# Shaping a minibinder against the CNA-B domain of Colossin-B

A phenylalanine stands out on one strand of this target, following a run of tyrosine, isoleucine, valine and histidine. The target is the CNA-B domain of Colossin-B from Dictyostelium discoideum, and the designs were ranked variants of an 87-residue minibinder. Every structure and binding effect described here was computed, not measured.

Target sequence: LGGVVVTLYNSVFERVFDAFGNLVKEKTTGEDGEYSFEDLYSGQYIVHFGLVEGYSFTQQYAGTDPEIDSNASPVDGY

Starting binder: SPDEREIRRIQEEFNAQARVAIAAALRRVAEEPGREVEVTINFHLRLSSGEEFNFSIRIRMRGGMVTSITVSGPPPPMMSMLFPVDQ

Structure prediction before any mutation:
């Protein structure tokens, strides 16, 4: 049961067209696959990781404190 | 909710590490114009549930232009990353 959808947006959260004029499609992670967005124009991009529709990942996170590998700490001063 | 705060905190740390790595890559691009430079950012996240995520993001750049973004491994959901980071 994998299912993280990787979506590419521009800086205003609109879908992106590549240098060949094709709409850049969403990709769903497999357990062992790599996913690439190729031939992009210069610019800022947002890579979003979401769940496949109909699944909820929040139930897996409920009610617990985070542990982040070394140097994970609150960031002050932003 | 506590889960939402945890995810936001992880996202902030993730973005901070990415910012440092991308700044280093941009310096390399300026030193070697015309060459493609690859930045690999490796992440290990362990949630309090015990769930772990090991993934990497590879960014290839040439002359300040992003030529590809590759995600390897299963990233945690509900995270966003801005590329390239301008700082």
């Amino acid at each position: 049961l994998g299912g993280v959808v990787v979506t590419l947006y521009n800086s205003v959260f609109e879908r992106v067209f590549d240098a060949f004029g094709n709409l850049v499609k969403e990709k769903t992670t497999g357990e062992d696959g790599e996913y690439s967005f190729e031939d992009l124009y210069s610019g800022q991009y947002i890579v979003h990781f979401g769940l496949v529709e109909g699944y909820s990942f929040t139930q897996q996170y409920a009610g617990t404190d985070p542990e982040i590998d070394s140097n994970a700490s609150p960031v002050d001063g932003y | 909710s506590p889960d939402e705060r945890e995810i936001r905190r992880i996202q902030e740390e993730f973005n901070a590490q990415a910012r440092v790595a991308i700044a280093a890559a941009l310096r390399r691009v300026a030193e070697e114009p015309g060459r493609e430079v690859e930045v690999t950012i490796n992440f290990h996240l362990r949630l309090s549930s015990g769930e772990e995520f090991n993934f990497s993001i590879r960014i290839r750049m040439r002359g300040g232009m992003v030529t590809s973004i590759t995600v390897s491994g299963p990233p945690p959901p509900m995270m966003s990353m801005l590329f390239p980071v301008d700082q």

Each variant was made from the best design so far, and all mutations were in the binder. The start had no reliable pose on the target, so none of its residues could be assigned contacts.

## The binder's strands, loops and first helix

G64H changed a loop glycine, and S80N a serine in strand 4. Predicted binding stayed as poor as that of the start, with no dependable pose to interpret.

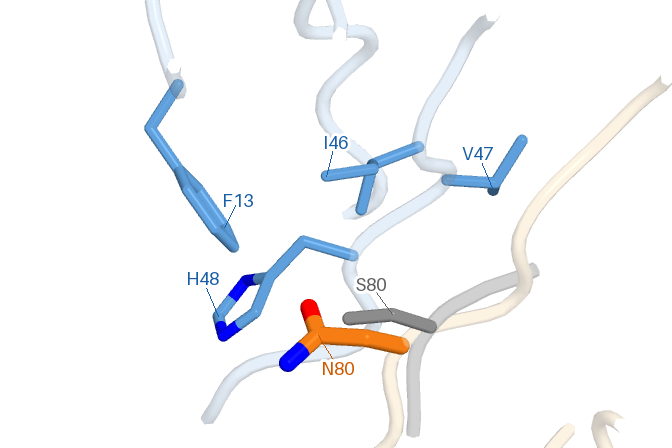
S80N near target Phe13, Ile46 and His48, with the old side chain gray, the new one orange and target residues blue. These views use one predicted model apiece and draw its polar contacts as dashes; the text follows the consensus of the predictions, so the two can differ.

D3M removed a charge from helix 1, while L82M put a more flexible side chain in strand 4. This variant's computed binding was on par with the weak start, and its placement remained uncertain.

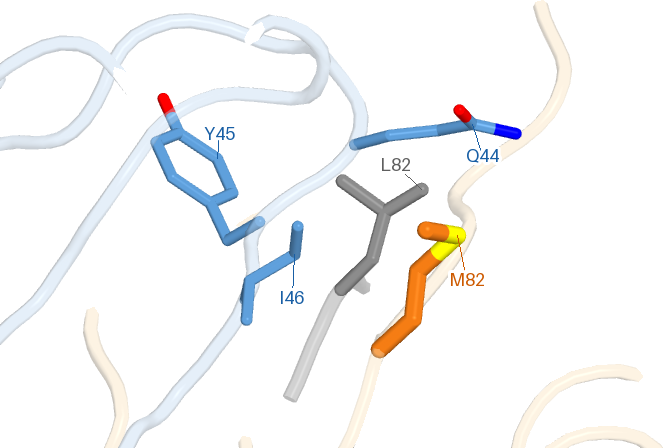
L82M beside target Gln44, Tyr45 and Ile46.

I10L reshaped a hydrophobic residue in helix 1, and D86T neutralized a loop aspartate near the C-terminus. Predicted affinity was neither gained nor lost as a result.

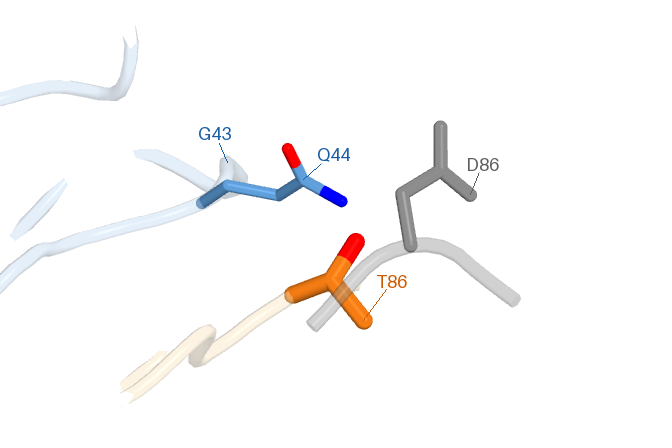
D86T near target Gly43 and Gln44, with the old binder laid onto the new pose.

S80D and M81Y placed an acid and an aromatic ring side by side in strand 4. In the modelled complex, the variant bound as poorly as the start.

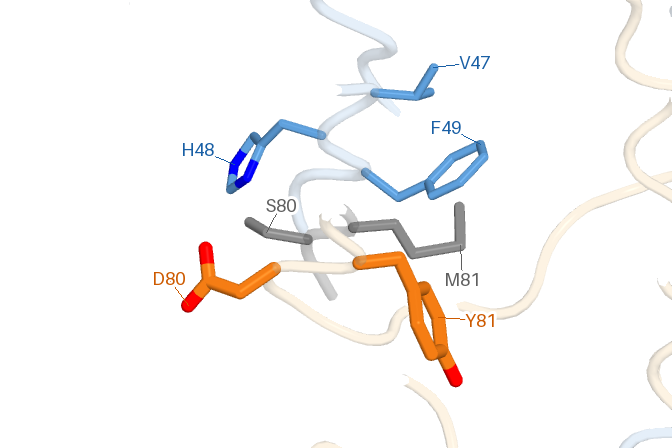
S80D and M81Y near target Val47, His48 and Phe49, with the old binder superimposed on the new pose.

P76Y and P77M replaced adjacent loop prolines with larger residues that allow more backbone freedom. Predicted binding was unaffected, and no clear pose emerged.

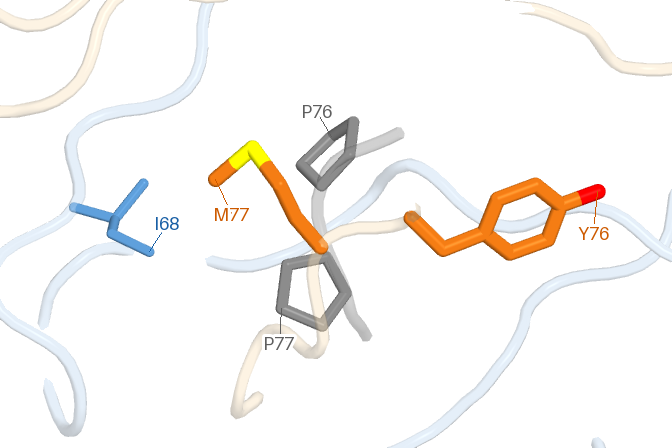
P76Y and P77M with target Ile68, the old binder overlaid on the new pose.

V66Y and T70Y swapped small, branched side chains in strand 3 for tyrosines. The variant's expected binding was just as weak as before.

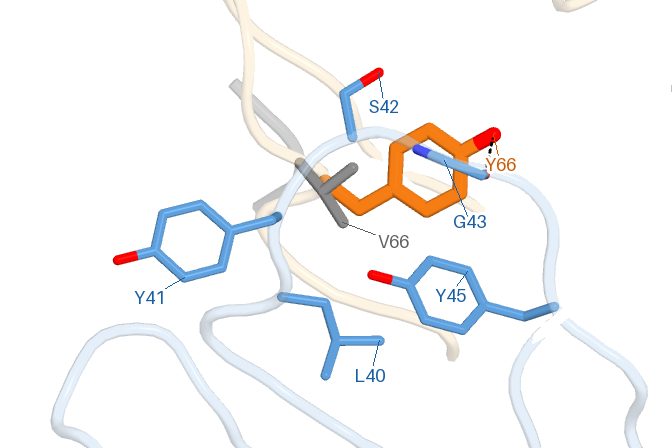
V66Y among target Leu40, Tyr41, Ser42 and Tyr45.

P75V replaced a loop proline, and F83Q made an aromatic position in strand 4 polar. Together they brought no gain or loss in computed affinity.

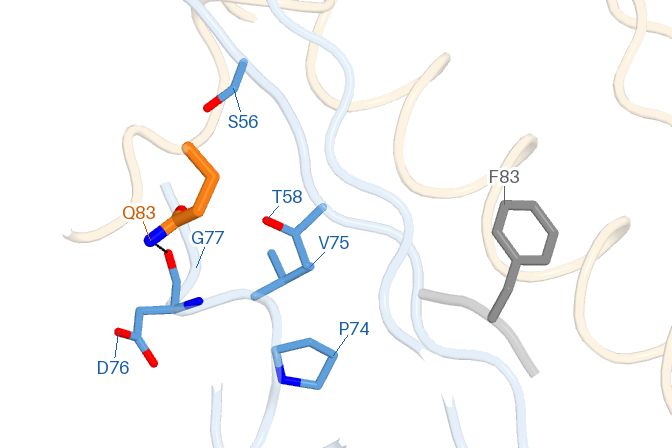
F83Q near target Ser56, Thr58 and Val75, with the old binder laid onto the new pose.

S48Y and P75Y introduced tyrosines at two loop positions. The modelled variant bound no more favorably than the start and still lacked a trustworthy placement.

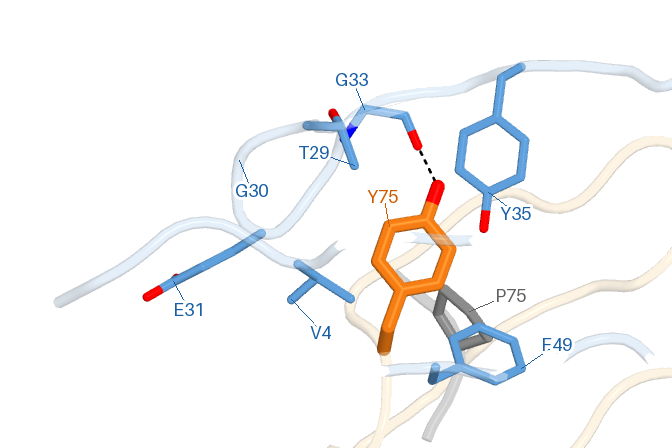
P75Y near target Val4, Thr29, Tyr35 and Phe49.

M65S shortened one side chain in strand 3, while T70Y enlarged another. Predicted binding remained equally poor.

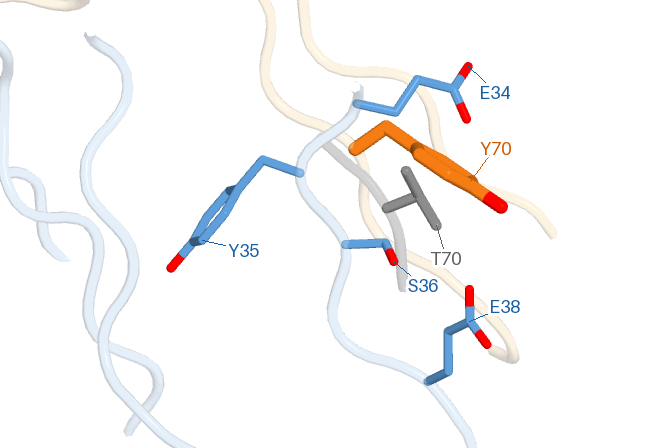
T70Y beside target Glu34, Tyr35, Ser36 and Glu38.

T70H put an imidazole in strand 3, and F83A removed a ring from strand 4. This variant's computed binding was level with that of the start.

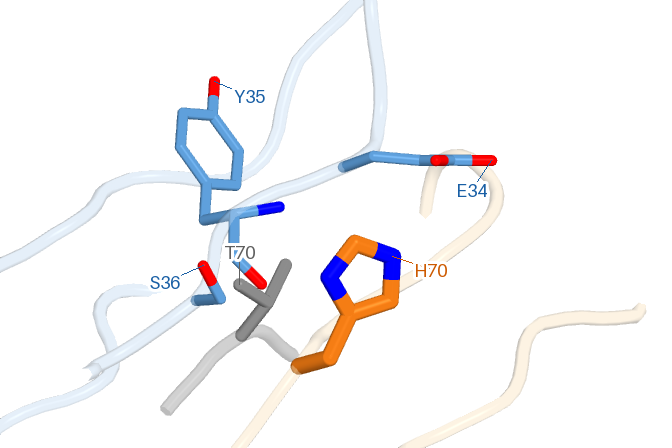
T70H beside target Glu34, Tyr35 and Ser36.

F53Y added a hydroxyl in strand 2, and M81I introduced branching in strand 4. Expected affinity came out about the same, again without a reliable pose.

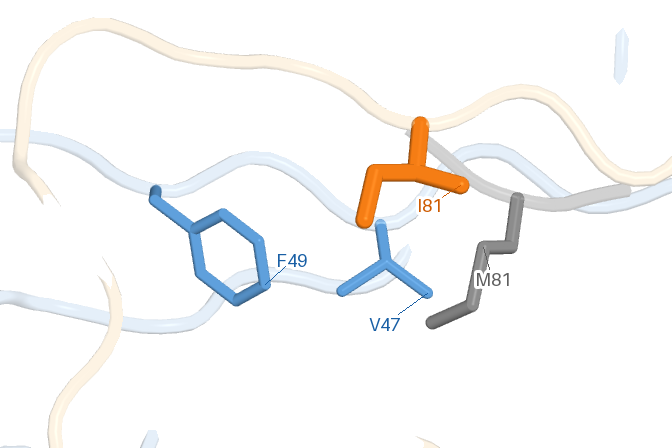
M81I near target Val47 and Phe49.

R19F in helix 1 and R58H in strand 2 each replaced an arginine. In the modelled complex, this variant fared as poorly as the start.

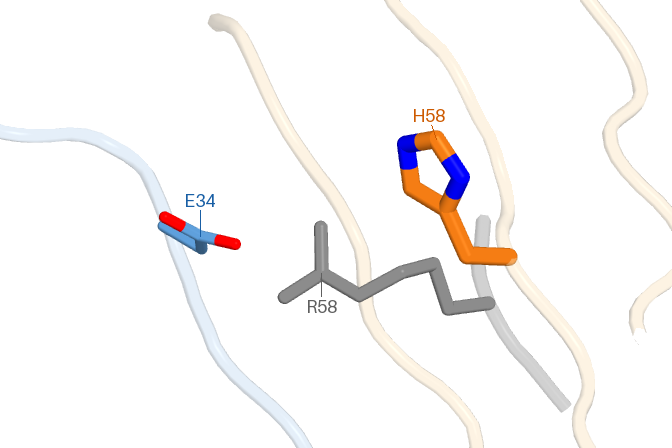
R58H near target Glu34.

E13N removed an acid from helix 1, accompanied by the loop mutation P75V. Predicted binding was again unaffected. None of these variants was carried forward, and without credible poses, contacts could not explain their results. A tie between such poor designs said little about what each position could tolerate.

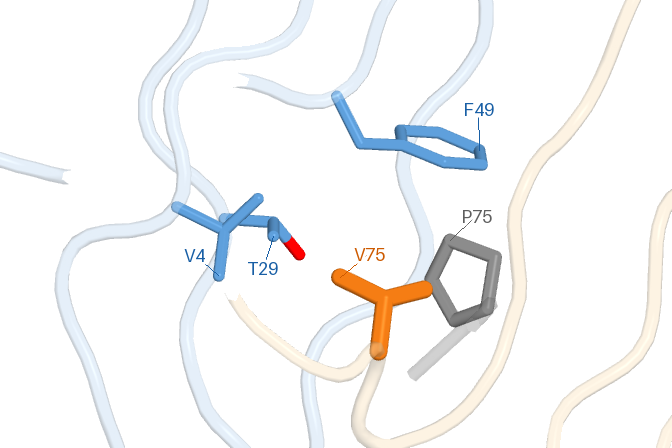
P75V near target Val4, Thr29 and Phe49.

## Strands 2 and 4 of the binder

E51R reversed a charge in strand 2, and S80N supplied an amide in strand 4. Neither original residue had an assignable partner. This variant's predicted binding was far stronger than that of the start, and it became the best design so far.

The binder now had a defined pose. Its Arg51 lay against target Phe57 and Tyr61 and hydrogen-bonded to the Tyr61 backbone. Its Asn80 rested on target Ile46 and hydrogen-bonded to target His48. Arginine plausibly suited the aromatic patch because it can lie along rings while donating hydrogen bonds, and asparagine reaches farther than serine.

S80N had brought no benefit alongside G64H. Either Arg51 was needed or His64 had masked a useful Asn80, so neither mutation could take sole credit.

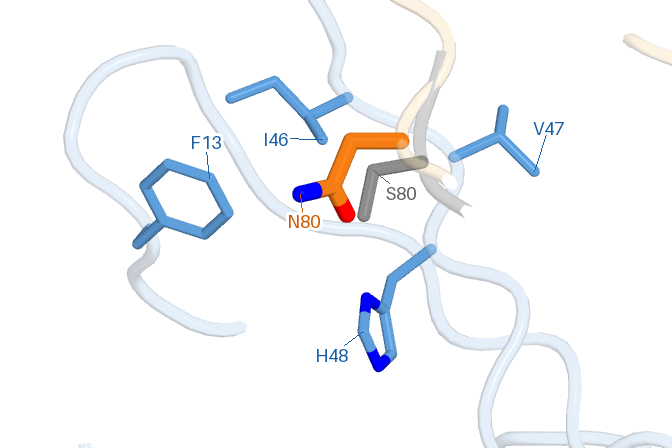
S80N among target Phe13, Ile46, Val47 and His48.

## Strands 3 and 4 along the target backbone

With Arg51 and Asn80 retained, the next mutations were T67K and L82R. Binder Thr67, in strand 3, had only grazed target Phe37, Asp39 and Leu40, while Leu82, in strand 4, had brushed target Tyr45 and Ile46. The pair produced a large gain in predicted affinity, and both were kept.

Binder Lys67 formed a salt bridge and a backbone hydrogen bond with target Asp39, and Arg82 settled against target Ile46. Nearby, binder Gly64 and Val66 gained backbone hydrogen bonds with target Ser42 and Leu40, respectively. Binder Met65 shifted from target Ser42 to Tyr41, while binder Ile69 lost touch with target Val47. The charge pairing may have helped strand 3 align with the target, although its share was not separated from that of Arg82.

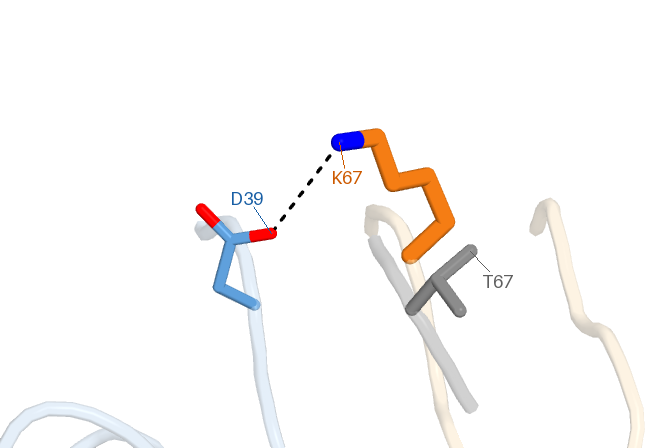
T67K beside target Asp39.

V66I and M81I put isoleucine into each of those strands. Binder Val66 had contacted target Leu40 through both packing and a backbone hydrogen bond. Binder Met81 had paired with the backbone of target Val47 and leaned on Phe49. In the modelled complex, the variant bound less favorably than the best design so far and was dropped.

Ile66 added contacts with target Asp39, Ser42 and Tyr45, whereas Ile81 kept its backbone bond but no longer reached Phe49. Binder Ile69, Pro77 and Pro84 also lost packing, and binder Glu4 came close to the like-charged target Asp69. Losing methionine's reach was a plausible cause, but the bulkier Ile66 could also have shifted the fit. New contacts here and elsewhere evidently did not compensate.

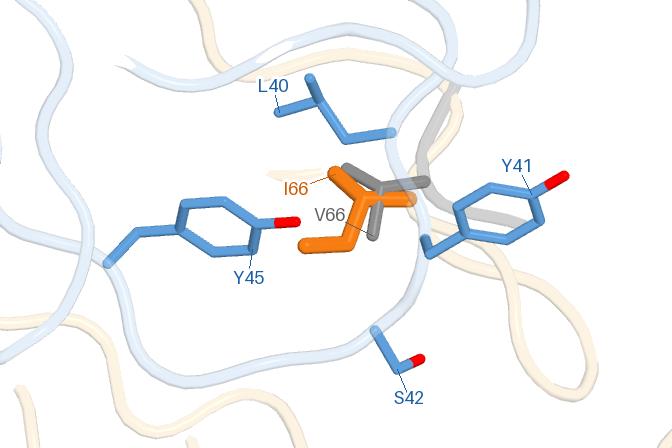
V66I among target Leu40, Tyr41, Ser42 and Tyr45.

## Strand 4 and the margins of the interface

P74N changed a loop proline with no stable target partner. It came with F83L in strand 4, where the phenylalanine had packed against target Val47 and shared a backbone hydrogen bond with Tyr45. Predicted binding improved slightly, and both mutations were carried forward.

Asn74 found no lasting partner either, and Leu83 kept the backbone bond while giving up the Val47 contact. Binder Ile69 gained packing on target Phe37, Ser72 traded a hydrogen bond with target Glu34 for packing, and Pro75 and Pro84 lost contact with target Val4 and Gln44, respectively. These mixed changes did not clearly explain the small gain.

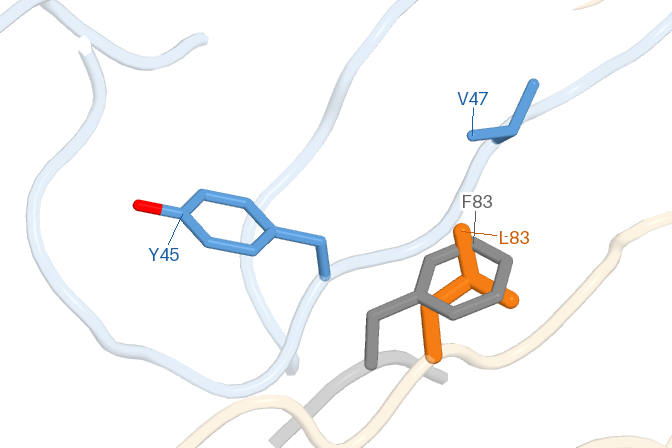
F83L near target Tyr45 and Val47.

E4A removed a helix 1 glutamate that had no persistent target contact, and L83M replaced the leucine whose backbone paired with target Tyr45. This variant's computed binding was about on par with that of the best design so far, so it was not adopted.

Met83 kept the backbone bond and added packing on Tyr45, while Ala4 skimmed target Asp69 and Asn71. The binder's N-terminus picked up contacts and its Arg51 bonded to the backbone of target Ala62, but its Ile69 lost target Phe37. The changes may have offset one another or simply mattered little.

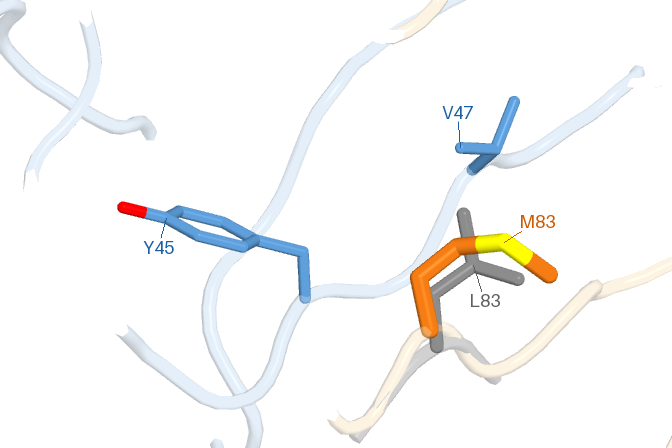
L83M near target Tyr45 and Val47.

## The interface as a whole

The best design overall carried E51R, T67K, P74N, S80N, L82R and F83L. Its predicted binding was far better than that of the start, and its interface was modelled with confidence.

Final binder: SPDEREIRRIQEEFNAQARVAIAAALRRVAEEPGREVEVTINFHLRLSSGREFNFSIRIRMRGGMVKSITVSGNPPPMMNMRLPVDQ

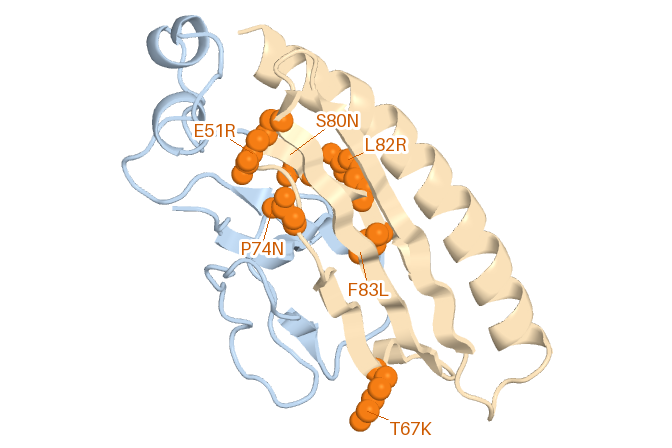
The final complex, with the target pale blue, the binder pale orange and side chains that differ from the start as orange spheres.

The predictions favored a binder that paired its backbone with two stretches of the target. Binder Gly64, Val66, Lys67, Ile69 and Val71 ran along the target from Ser42 back to Tyr35. Binder Met78, Met79, Met81, Leu83 and Val85 followed it from Phe49 back to Gly43. Hydrophobic side chains surrounded target Phe49, namely binder Phe55, Val71, Pro75, Met79 and Met81, while Pro77 and Met78 covered target Leu51 and Phe57.

Around that core, the favored residues were arginine at 51 against target Tyr61, asparagine at 80 bonding to His48, lysine at 67 beside Asp39, and arginine at 82 across Ile46. These arrived in pairs, and the Lys67 salt bridge was not evident in the final model, although its backbone bond persisted. Position 83 kept its backbone pairing with phenylalanine, leucine or methionine.

The predictions argued against placing isoleucine at both 66 and 81, and gave no clear reward for extra contacts at the N-terminus. They favored preserving the strand pairing and keeping a long, flexible hydrophobic side chain within reach of target Phe49.